The binder covers a mostly helical surface of a DUF2799 domain-containing protein from Photobacterium. Acidic side chains lie there among tyrosines and aliphatic residues, and neighbouring loops add a phenylalanine and a methionine. The binder is a 119-residue nanobody whose binding loops are CDR1, CDR2 and CDR3. Every structure and every effect on binding described here is computed, not measured.

Target sequence: MKKWILSVVVGLVLSGCALQPDLAFKSDDEWKEYGYEVALAGMIKDSEQNLKGRDTLQSLQSASYQAYSDGYELGRKEYCSQNAVMLGVKNEPYRGICDKLDWTFRQDYINGRTSRAGRGF

Starting binder sequence: EVQLLESGGGEVQPGGSLRLSCAASGFTLGYRSISWYRQAPGKQREWVSHISMGGNTDYAESVKGRFTISRDNAKNTLYLQMSSLRAEDTAVYYCAREWLRSGGLIDVWGQGTLVTVKP

Co-folded model of the target and the binder:
């Protein structure tokens, strides 16, 4: 019942109305896994204040945000290991989360974006 | 390529036990929420059990006390230990990778393994 909605499997592009669901996590481990998923999807790290505003269980504490941040950094490392040229060829959005880790990632992305191969798909 | 591959299904008598395996490739299983689902003939696929990144487990009421989910991160493999099996446990069992960010959306399914509990 609780297992619905979005597939993130290769090539899926969400519309500009992508879901911003309320958060209902009960443990620091769920916050950590959520952070990992956010980064793996290429999204910008949430501020603690933003997460608190979406947290319907009011479970977010400083330790929970640290867990989120730790998970996010794991996901960022994995996300930034992908082929940035191909990300651009596929015309997927790049929100800049690799810029501090790998300064060449943005240039590779731009190169893929300008190749026109992804646009002809 | 991301894959989940189930094994360990078979025929068993009521009250018997089986251990299912789900080998993951193309991703680190221990960083993800992974579930077991099952589908009996003519029925909708139903959730059975869940294990989170942190190792927290949960079970459908119908299997609590009889089934145990676990994983071996070194082998990148998920397990379902089933005991006290009943005829109603007959189904194809699937492992599935979830996204907490999307309320448990499943993005990868395994091929399934058949468990038959003889009446």
């Amino acid at each position: 019942m609780k297992k619905w909605i979005l597939s993130v499997v290769v090539g899926l592009v969400l519309s500009g109305c992508a879901l911003q669901p309320d958060l209902a996590f009960k443990s620091d481990d769920e916050w950590k896994e959520y952070g990992y998923e956010v980064a793996l999807a290429g999204m910008i790290k949430d501020s603690e204040q933003n997460l608190k505003g979406r947290d319907t269980l009011q479970s977010l504490q400083s330790a929970s945000y640290q867990a989120y941040s730790d998970g996010y950094e794991l996901g960022r490392k994995e996300y930034c290991s992908q082929n940035a040229v191909m990300l651009g060829v596929k015309n997927e959005p790049y929100r800049g989360i690799c810029d501090k880790l790998d300064w060449t990632f943005r240039q590779d992305y731009i190169n893929g974006r300008t190749s026109r191969a992804g646009r002809g798909f | 390529e991301v894959q989940l591959l189930e094994s360990g299904g078979g025929e068993v008598q009521p009250g018997g036990s089986l251990r299912l395996s789900c080998a993951a490739s193309g991703f680190t299983l221990g960083y993800r929420s992974i579930s077991w689902y099952r589908q009996a003939p003519g029925k909708q696929r139903e959730w059975v059990s869940h294990i989170s990144m942190g190792g927290n487990t949960d079970y459908a009421e119908s299997v609590k006390g009889r089934f145990t989910i676990s994983r071996d991160n070194a082998k990148n493999t998920l397990y379902l230990q089933m005991s006290s099996l009943r005829a109603e446990d007959t189904a194809v069992y699937y492992c599935a990778r979830e996204w907490l960010r999307s309320g448990g959306l499943i993005d990868v399914w395994g091929q399934g393994t058949l468990v038959t509990v003889k009446p």

Residues are numbered sequentially along each chain, not by an antibody scheme. Each variant is made from the current lead, initially the starting binder, and compared with it.

## Variant 1: Y31L

Binder Tyr31, in CDR1, rests against target Tyr36. If the budget covers only variants predicted to bind better, does Y31L qualify?

Result: It doesn't; predicted binding is flat, and Tyr31 stays. Leucine still meets target Tyr36, although the binder shifts and its Trp99 loses contact with target Leu40. An aromatic ring appears unnecessary for this contact.

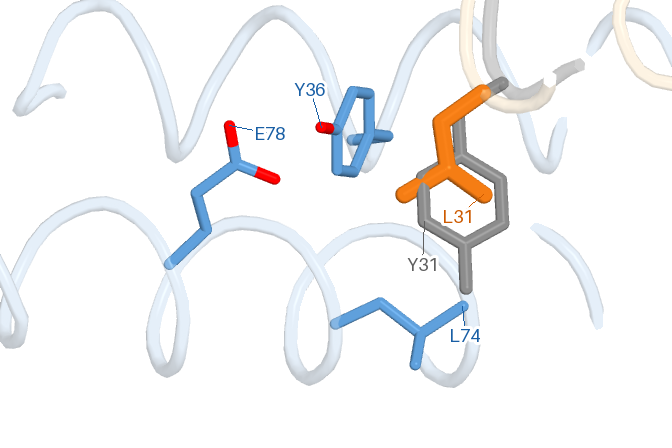
Y31L near target Tyr36, Leu74 and Glu78, with the old side chain in gray, the new one in orange and target residues in blue. Throughout, dashed lines are the polar contacts of just the one model drawn; a bond that most other predictions lack is treated as absent in the text.

## Variant 2: R101L

In CDR3, binder Arg101 lies against target Tyr34, Glu37 and Val38 and makes a backbone hydrogen bond to Glu37. Would you expect R101L to destabilise the complex?

Result: No, the complex is predicted to be more stable, and this variant becomes the current lead. Leu101 keeps the backbone bond and nestles against target Tyr34 and Met43. These largely nonpolar neighbours probably suit leucine better than a long, charged side chain, despite the acidic residues nearby.

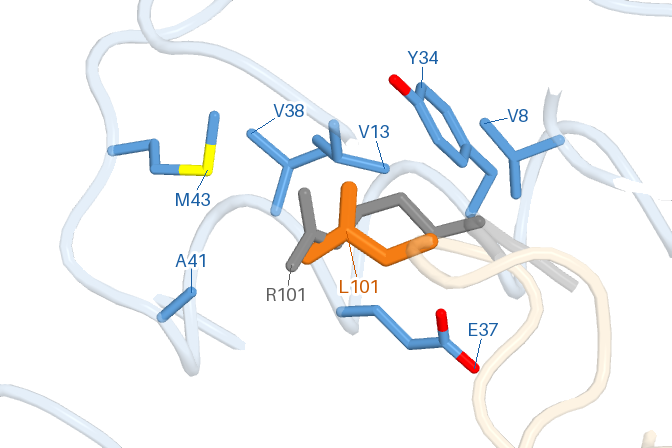
R101L among target Tyr34, Glu37, Val38 and Met43.

## Variant 3: Y31F

Y31F removes the hydroxyl from binder Tyr31, the CDR1 partner of target Tyr36. Does the variant gain or lose predicted affinity?

Result: Neither; computed affinity is conserved, and the current lead stands. The binder moves, but phenylalanine keeps the contact with target Tyr36. Taken with the leucine variant, this suggests that hydrophobic contact is enough here.

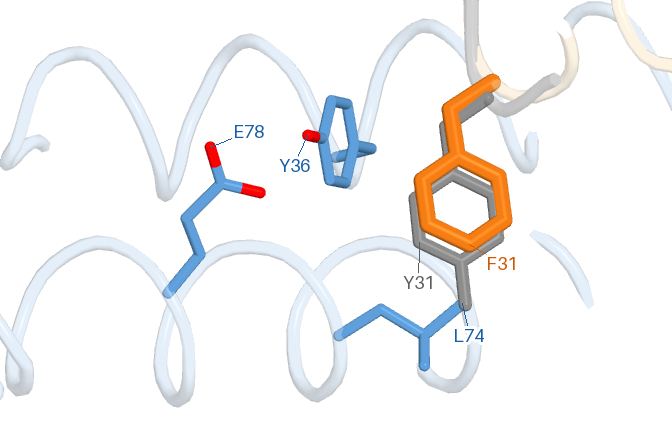
Y31F beside target Tyr36, Leu74 and Glu78.

## Variant 4: L101I

Binder Leu101 contacts target Tyr34 and Met43, with a backbone hydrogen bond to Glu37. L101I moves the side chain's branch closer to the backbone. Does it earn a place on a budget reserved for predicted gains?

Result: It doesn't; modelled binding is level, so Leu101 stays. In a shifted pose, isoleucine keeps those contacts and also leans on target Glu37 and Val38, while binder Leu100 reaches target Tyr34. The patch seems to accept either aliphatic shape, and added contacts need not mean a better design.

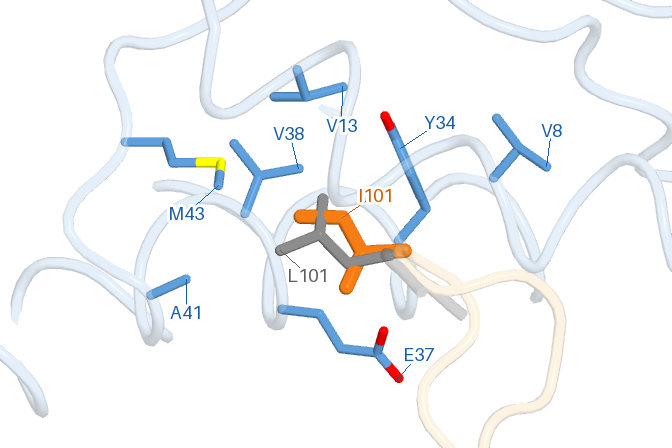
L101I with target Tyr34, Glu37, Val38 and Met43.

## Variant 5: G103A

Binder Gly103, in CDR3, has no consistent contact with the target. Would adding a methyl group through G103A destabilise the complex?

Result: No, predicted stability stays about the same, and the edit is left behind. Alanine grazes target Ile5, and the binder repositions so that its Tyr31 meets target Leu74. There appears to be room for a small side chain, but little reward.

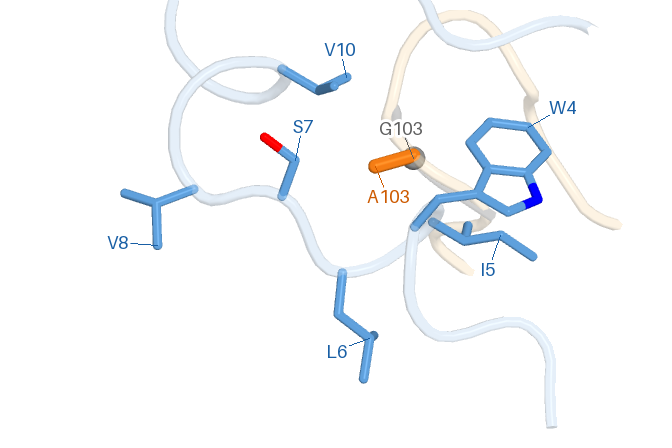
G103A near target Trp4, Ile5 and Leu6.

## Variant 6: L105I

Binder Leu105, also in CDR3, has no regular partner on the target. Does swapping it for its isomer, L105I, raise or lower predicted affinity?

Result: Neither; computed affinity holds, and the current lead is unchanged. Isoleucine finds no lasting contact either, which probably explains why the difference in shape goes unnoticed.

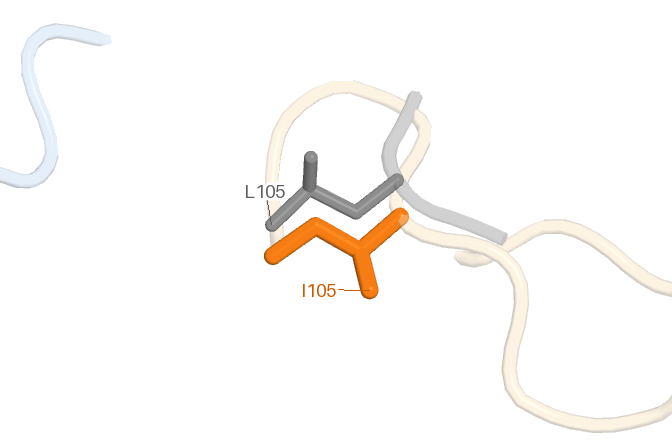
L105I, with no target residue close enough to be drawn.

## Variant 7: L105F

L105F puts a larger, aromatic side chain in place of binder Leu105, which does not reliably reach the target. If only predicted improvements are funded, does it qualify?

Result: It doesn't; expected binding is flat, and Leu105 remains. The ring reaches target Leu6 as the binder shifts, but this new hydrophobic contact apparently brings no net benefit.

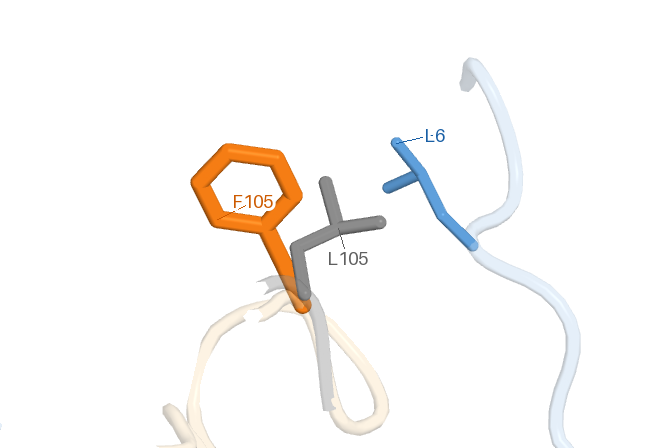
L105F beside target Leu6.

## Variant 8: M53H

In CDR2, binder Met53 lies along target Lys32 and Glu33. Would you expect M53H to destabilise the complex?

Result: Yes, the complex is predicted to be much less stable, so Met53 stays. The variant cannot be placed on the target with confidence, leaving its contacts unknown. Flexible methionine may fit along the carbon stems of these charged residues in a way that a more polar, rigid ring cannot.

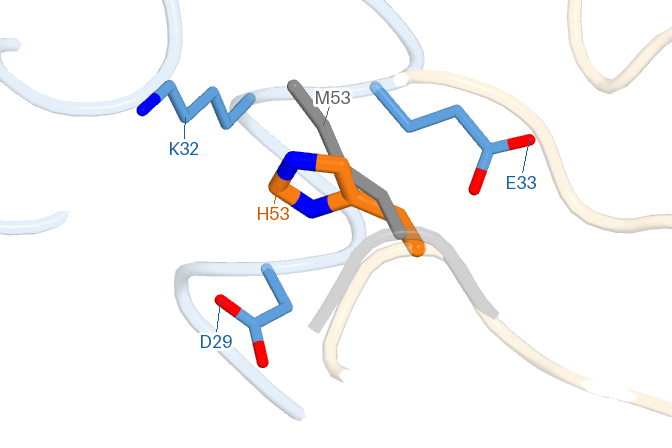
M53H with target Asp29, Lys32 and Glu33.

## Variant 9: H50D

Binder His50, in CDR2, makes no sustained target contact, and H50D gives the position a negative charge. Is affinity predicted to rise or fall?

Result: Neither; modelled affinity is conserved, and His50 is retained. The pose changes, but aspartate also lacks a steady partner. It probably sits too far from the target's acidic residues to be strongly repelled.

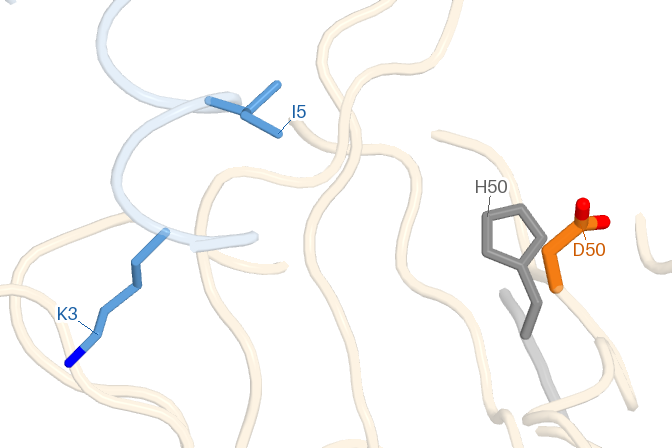
H50D with target Lys3 and Ile5.

## Variant 10: D58S

D58S removes a negative charge at binder Asp58, a CDR2 residue with no persistent target contact. Does it merit a budget meant for better predicted binding?

Result: It doesn't; computed binding is about the same, and the edit is dropped. The binder shifts without serine engaging the target. Removing a negative charge away from the contact surface seems to offer little, even against an acidic site.

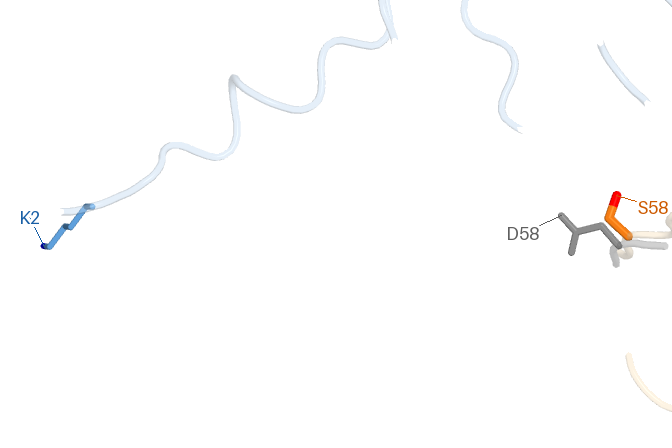
D58S with target Lys2.

## Variant 11: G54H

Binder Gly54, in CDR2, just brushes target Asp29. Would introducing a ring with G54H destabilise the complex?

Result: Yes, predicted stability falls sharply, and Gly54 is kept. No reliable bound arrangement emerges. A bulky side chain may crowd target Asp29, or the loop may need a backbone shape that glycine adopts most easily.

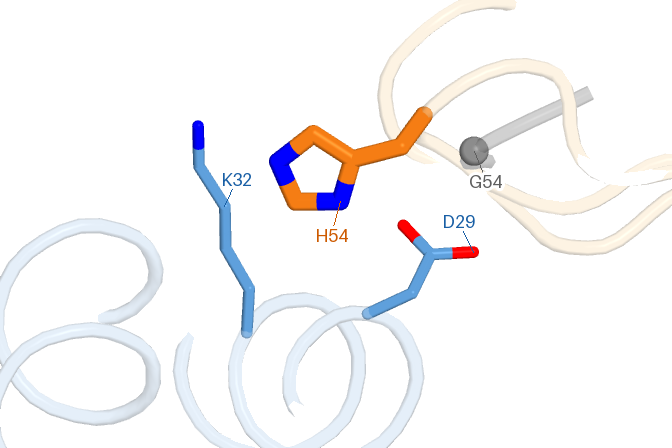
G54H beside target Asp29 and Lys32.

## Variant 12: S33Y

Binder Ser33, in CDR1, makes both backbone and side-chain hydrogen bonds to target Glu33. Does S33Y gain or lose predicted affinity against the current lead?

Result: Neither; computed affinity is conserved, so Ser33 stays. Tyrosine loses those bonds and only skims target Glu33. Meanwhile binder Ser52 settles against target Asp29, and binder Asn56 hydrogen-bonds to the same residue. These CDR2 contacts may offset the loss in CDR1.

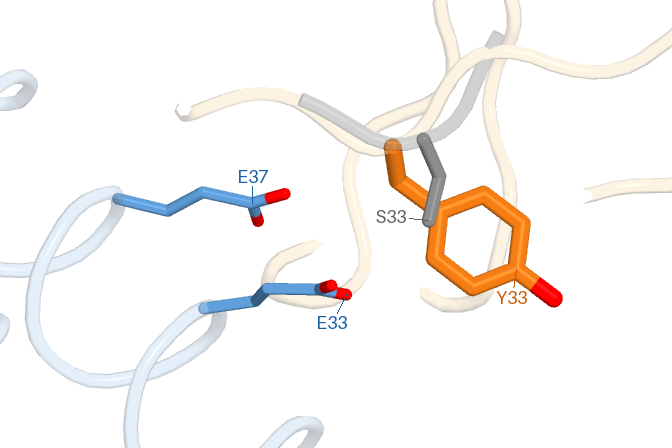
S33Y next to target Glu33 and Glu37.

## Variant 13: G103R

G103R places a long, positive side chain at binder Gly103, which has no steady hold on the target. With funds only for predicted gains, does it qualify?

Result: It doesn't; predicted binding drops steeply, and Gly103 remains. The binder has no trustworthy placement, so contacts cannot explain the loss. Since alanine is tolerated, the likely trouble is arginine's size or charge, more than the loss of glycine itself.

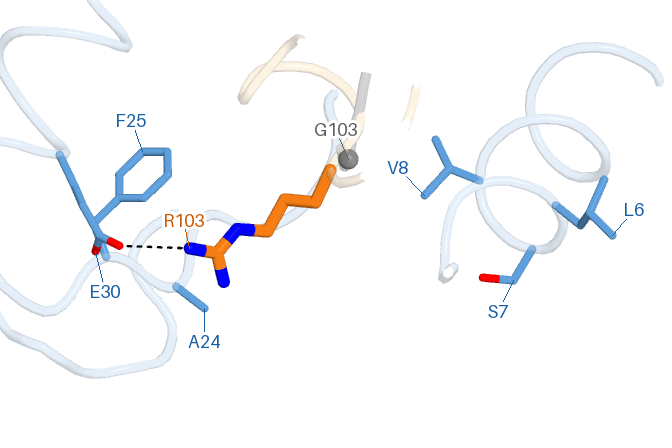
G103R near target Leu6, Phe25 and Glu30.

## Variant 14: G104Y

The next CDR3 residue, binder Gly104, also lacks a consistent target contact. Would you expect G104Y to destabilise the complex?

Result: No, modelled stability is about the same, and the current lead stands. The binder adjusts, and tyrosine lightly touches target Phe25 and Glu30. The ring seems to find room without burying enough surface to help, so neighbouring glycines need to be judged separately.

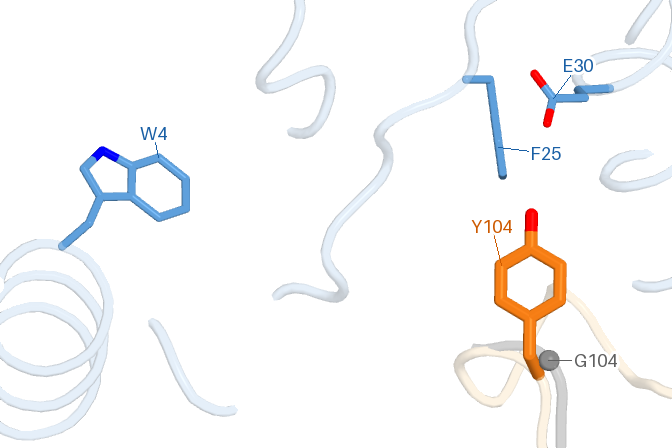
G104Y with target Trp4, Phe25 and Glu30.

## Variant 15: L100Y

Binder Leu100, in CDR3, sits among target Phe25, Glu30, Glu33 and Glu37, with a backbone hydrogen bond to Glu37. Does L100Y gain or lose predicted affinity?

Result: It loses predicted affinity, and Leu100 is retained. The variant's position on the target is uncertain, so no new contacts can be assigned. Leucine is closely surrounded, and a longer, rigid ring with a polar tip plausibly fits that space less well.

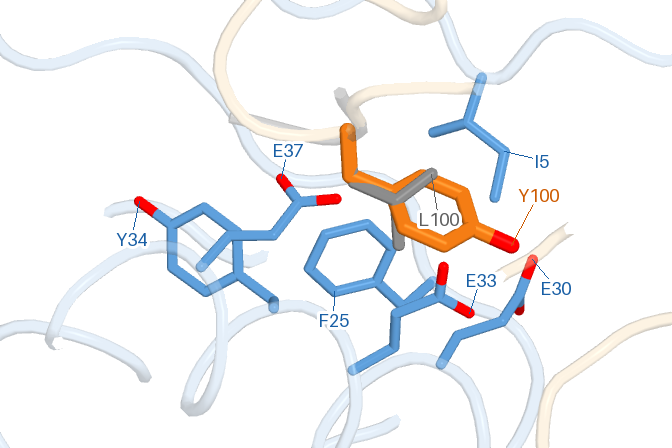
L100Y among target Phe25, Glu30, Glu33, Tyr34 and Glu37.

## Variant 16: G54W

G54W puts the largest side chain at binder Gly54, which makes only glancing contact with target Asp29. Does it make the cut if predicted binding must improve?

Result: It doesn't; computed binding is far weaker, and glycine stays. As with histidine, no dependable pose is found. Both outcomes point to limited space or a need for glycine's backbone freedom, without distinguishing between the two.

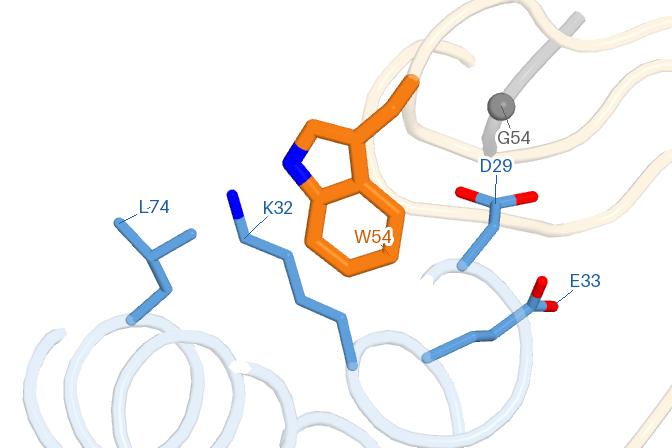
G54W near target Asp29, Lys32 and Glu33.

## Variant 17: W99R

Binder Trp99, in CDR3, leans on target Glu37. Would trading its aromatic ring for a positive charge, W99R, destabilise the complex?

Result: No, the complex is predicted to be stabilised, and W99R joins R101L in the current lead. Arginine scarcely reaches target Glu37, while binder Asn56 gains a hydrogen bond to target Asp29. No salt bridge appears at the edited position, so the benefit may come from removing a bulky hydrophobic ring beside an acidic residue.

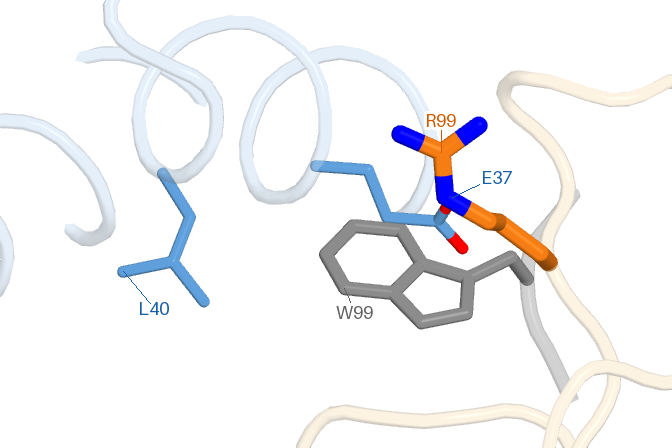
W99R with target Glu37 and Leu40.

## Variant 18: R99S

Binder Arg99 has only a faint contact with target Glu37, and R99S makes it small and neutral. Does predicted affinity go up or down?

Result: Neither; modelled affinity is conserved, and Arg99 stays. Serine hydrogen-bonds to target Glu37, and binder Trp47 meets target Lys2. However, binder Asp107 comes close to the like-charged target Glu37, and binder Asn56 loses its bond to target Asp29. These changes may cancel. The tie suggests that replacing tryptophan matters more here than supplying a positive charge.

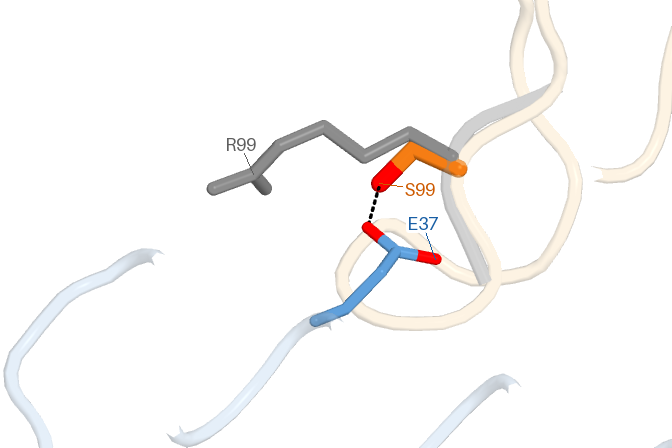
R99S beside target Glu37.

## Variant 19: E98R

Binder Glu98, in CDR3, sits at the edge of contact with target Glu37, and E98R reverses its charge. On a budget limited to predicted improvements, does it qualify?

Result: It qualifies; predicted binding goes up, and the edit is carried forward. Arg98 forms a salt bridge with target Glu30, and binder Arg32 gains one with target Glu33. The edit probably replaces repulsion from the acidic helix with attraction.

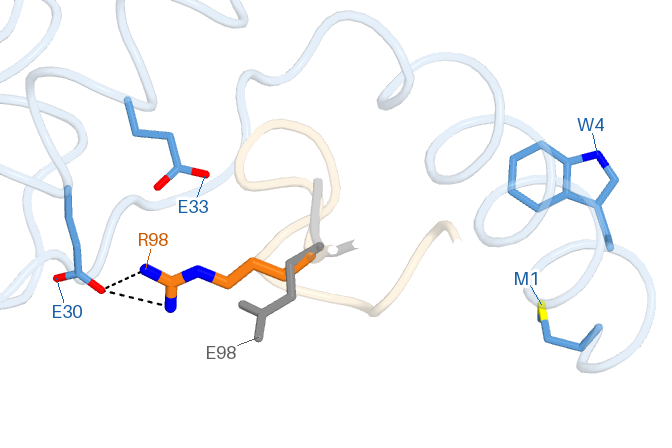
E98R with target Trp4, Glu30 and Glu33.

## The resulting design

The best design overall is variant 19, which combines E98R, W99R and R101L. It is predicted to bind far better than the starting binder, with moderate confidence in the modelled interface.

Final binder sequence: EVQLLESGGGEVQPGGSLRLSCAASGFTLGYRSISWYRQAPGKQREWVSHISMGGNTDYAESVKGRFTISRDNAKNTLYLQMSSLRAEDTAVYYCARRRLLSGGLIDVWGQGTLVTVKP

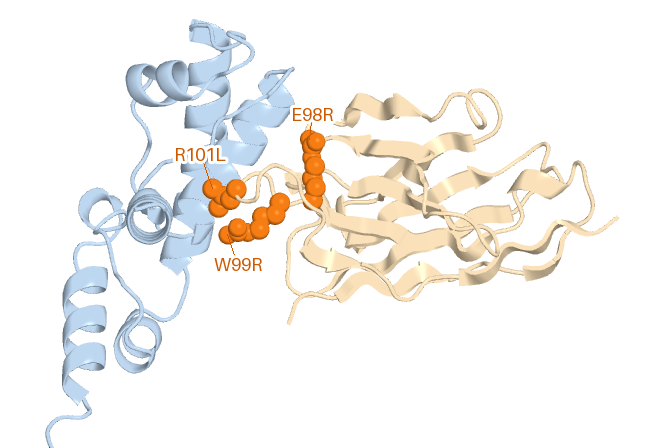
The whole final complex, with the target in pale blue, the binder in pale orange and the side chains changed by E98R, W99R and R101L as orange spheres.

## What this target wants from a binder

The predictions favor a binder that matches the target's helix from Asp29 to Val38 patch by patch, with positive charge for its acids and aliphatic side chains for its nonpolar parts. In CDR3, that means arginine at 98 to pair with target Glu30, and leucine at 100 to fit between the helix and target Phe25. Binder position 101 does best with leucine or isoleucine against target Tyr34, Val38 and Met43. Both 100 and 101 also make backbone hydrogen bonds to target Glu37. At binder position 99, a polar residue, either arginine or serine, is favored over tryptophan.

In CDR2, the predictions favor keeping flexible Met53 against target Lys32 and Glu33, and keeping Gly54, which joins binder Ser52 and Asn56 in hydrogen bonding to target Asp29. In CDR1, binder Arg32 forms salt bridges with target Glu33 and Glu37, although no variant tests it directly. Its neighbours are more forgiving: tyrosine, phenylalanine or leucine serves at 31, and serine or tyrosine at 33.

The edits to avoid, on these predictions, are bulky rings at binder position 54, histidine at 53, arginine at 103 and, less severely, tyrosine at 100. Those tried at 50, 58, 104 and 105 make little difference. Even on this acidic surface, positive charge is favored only at particular positions, most clearly where it can reach an acidic partner.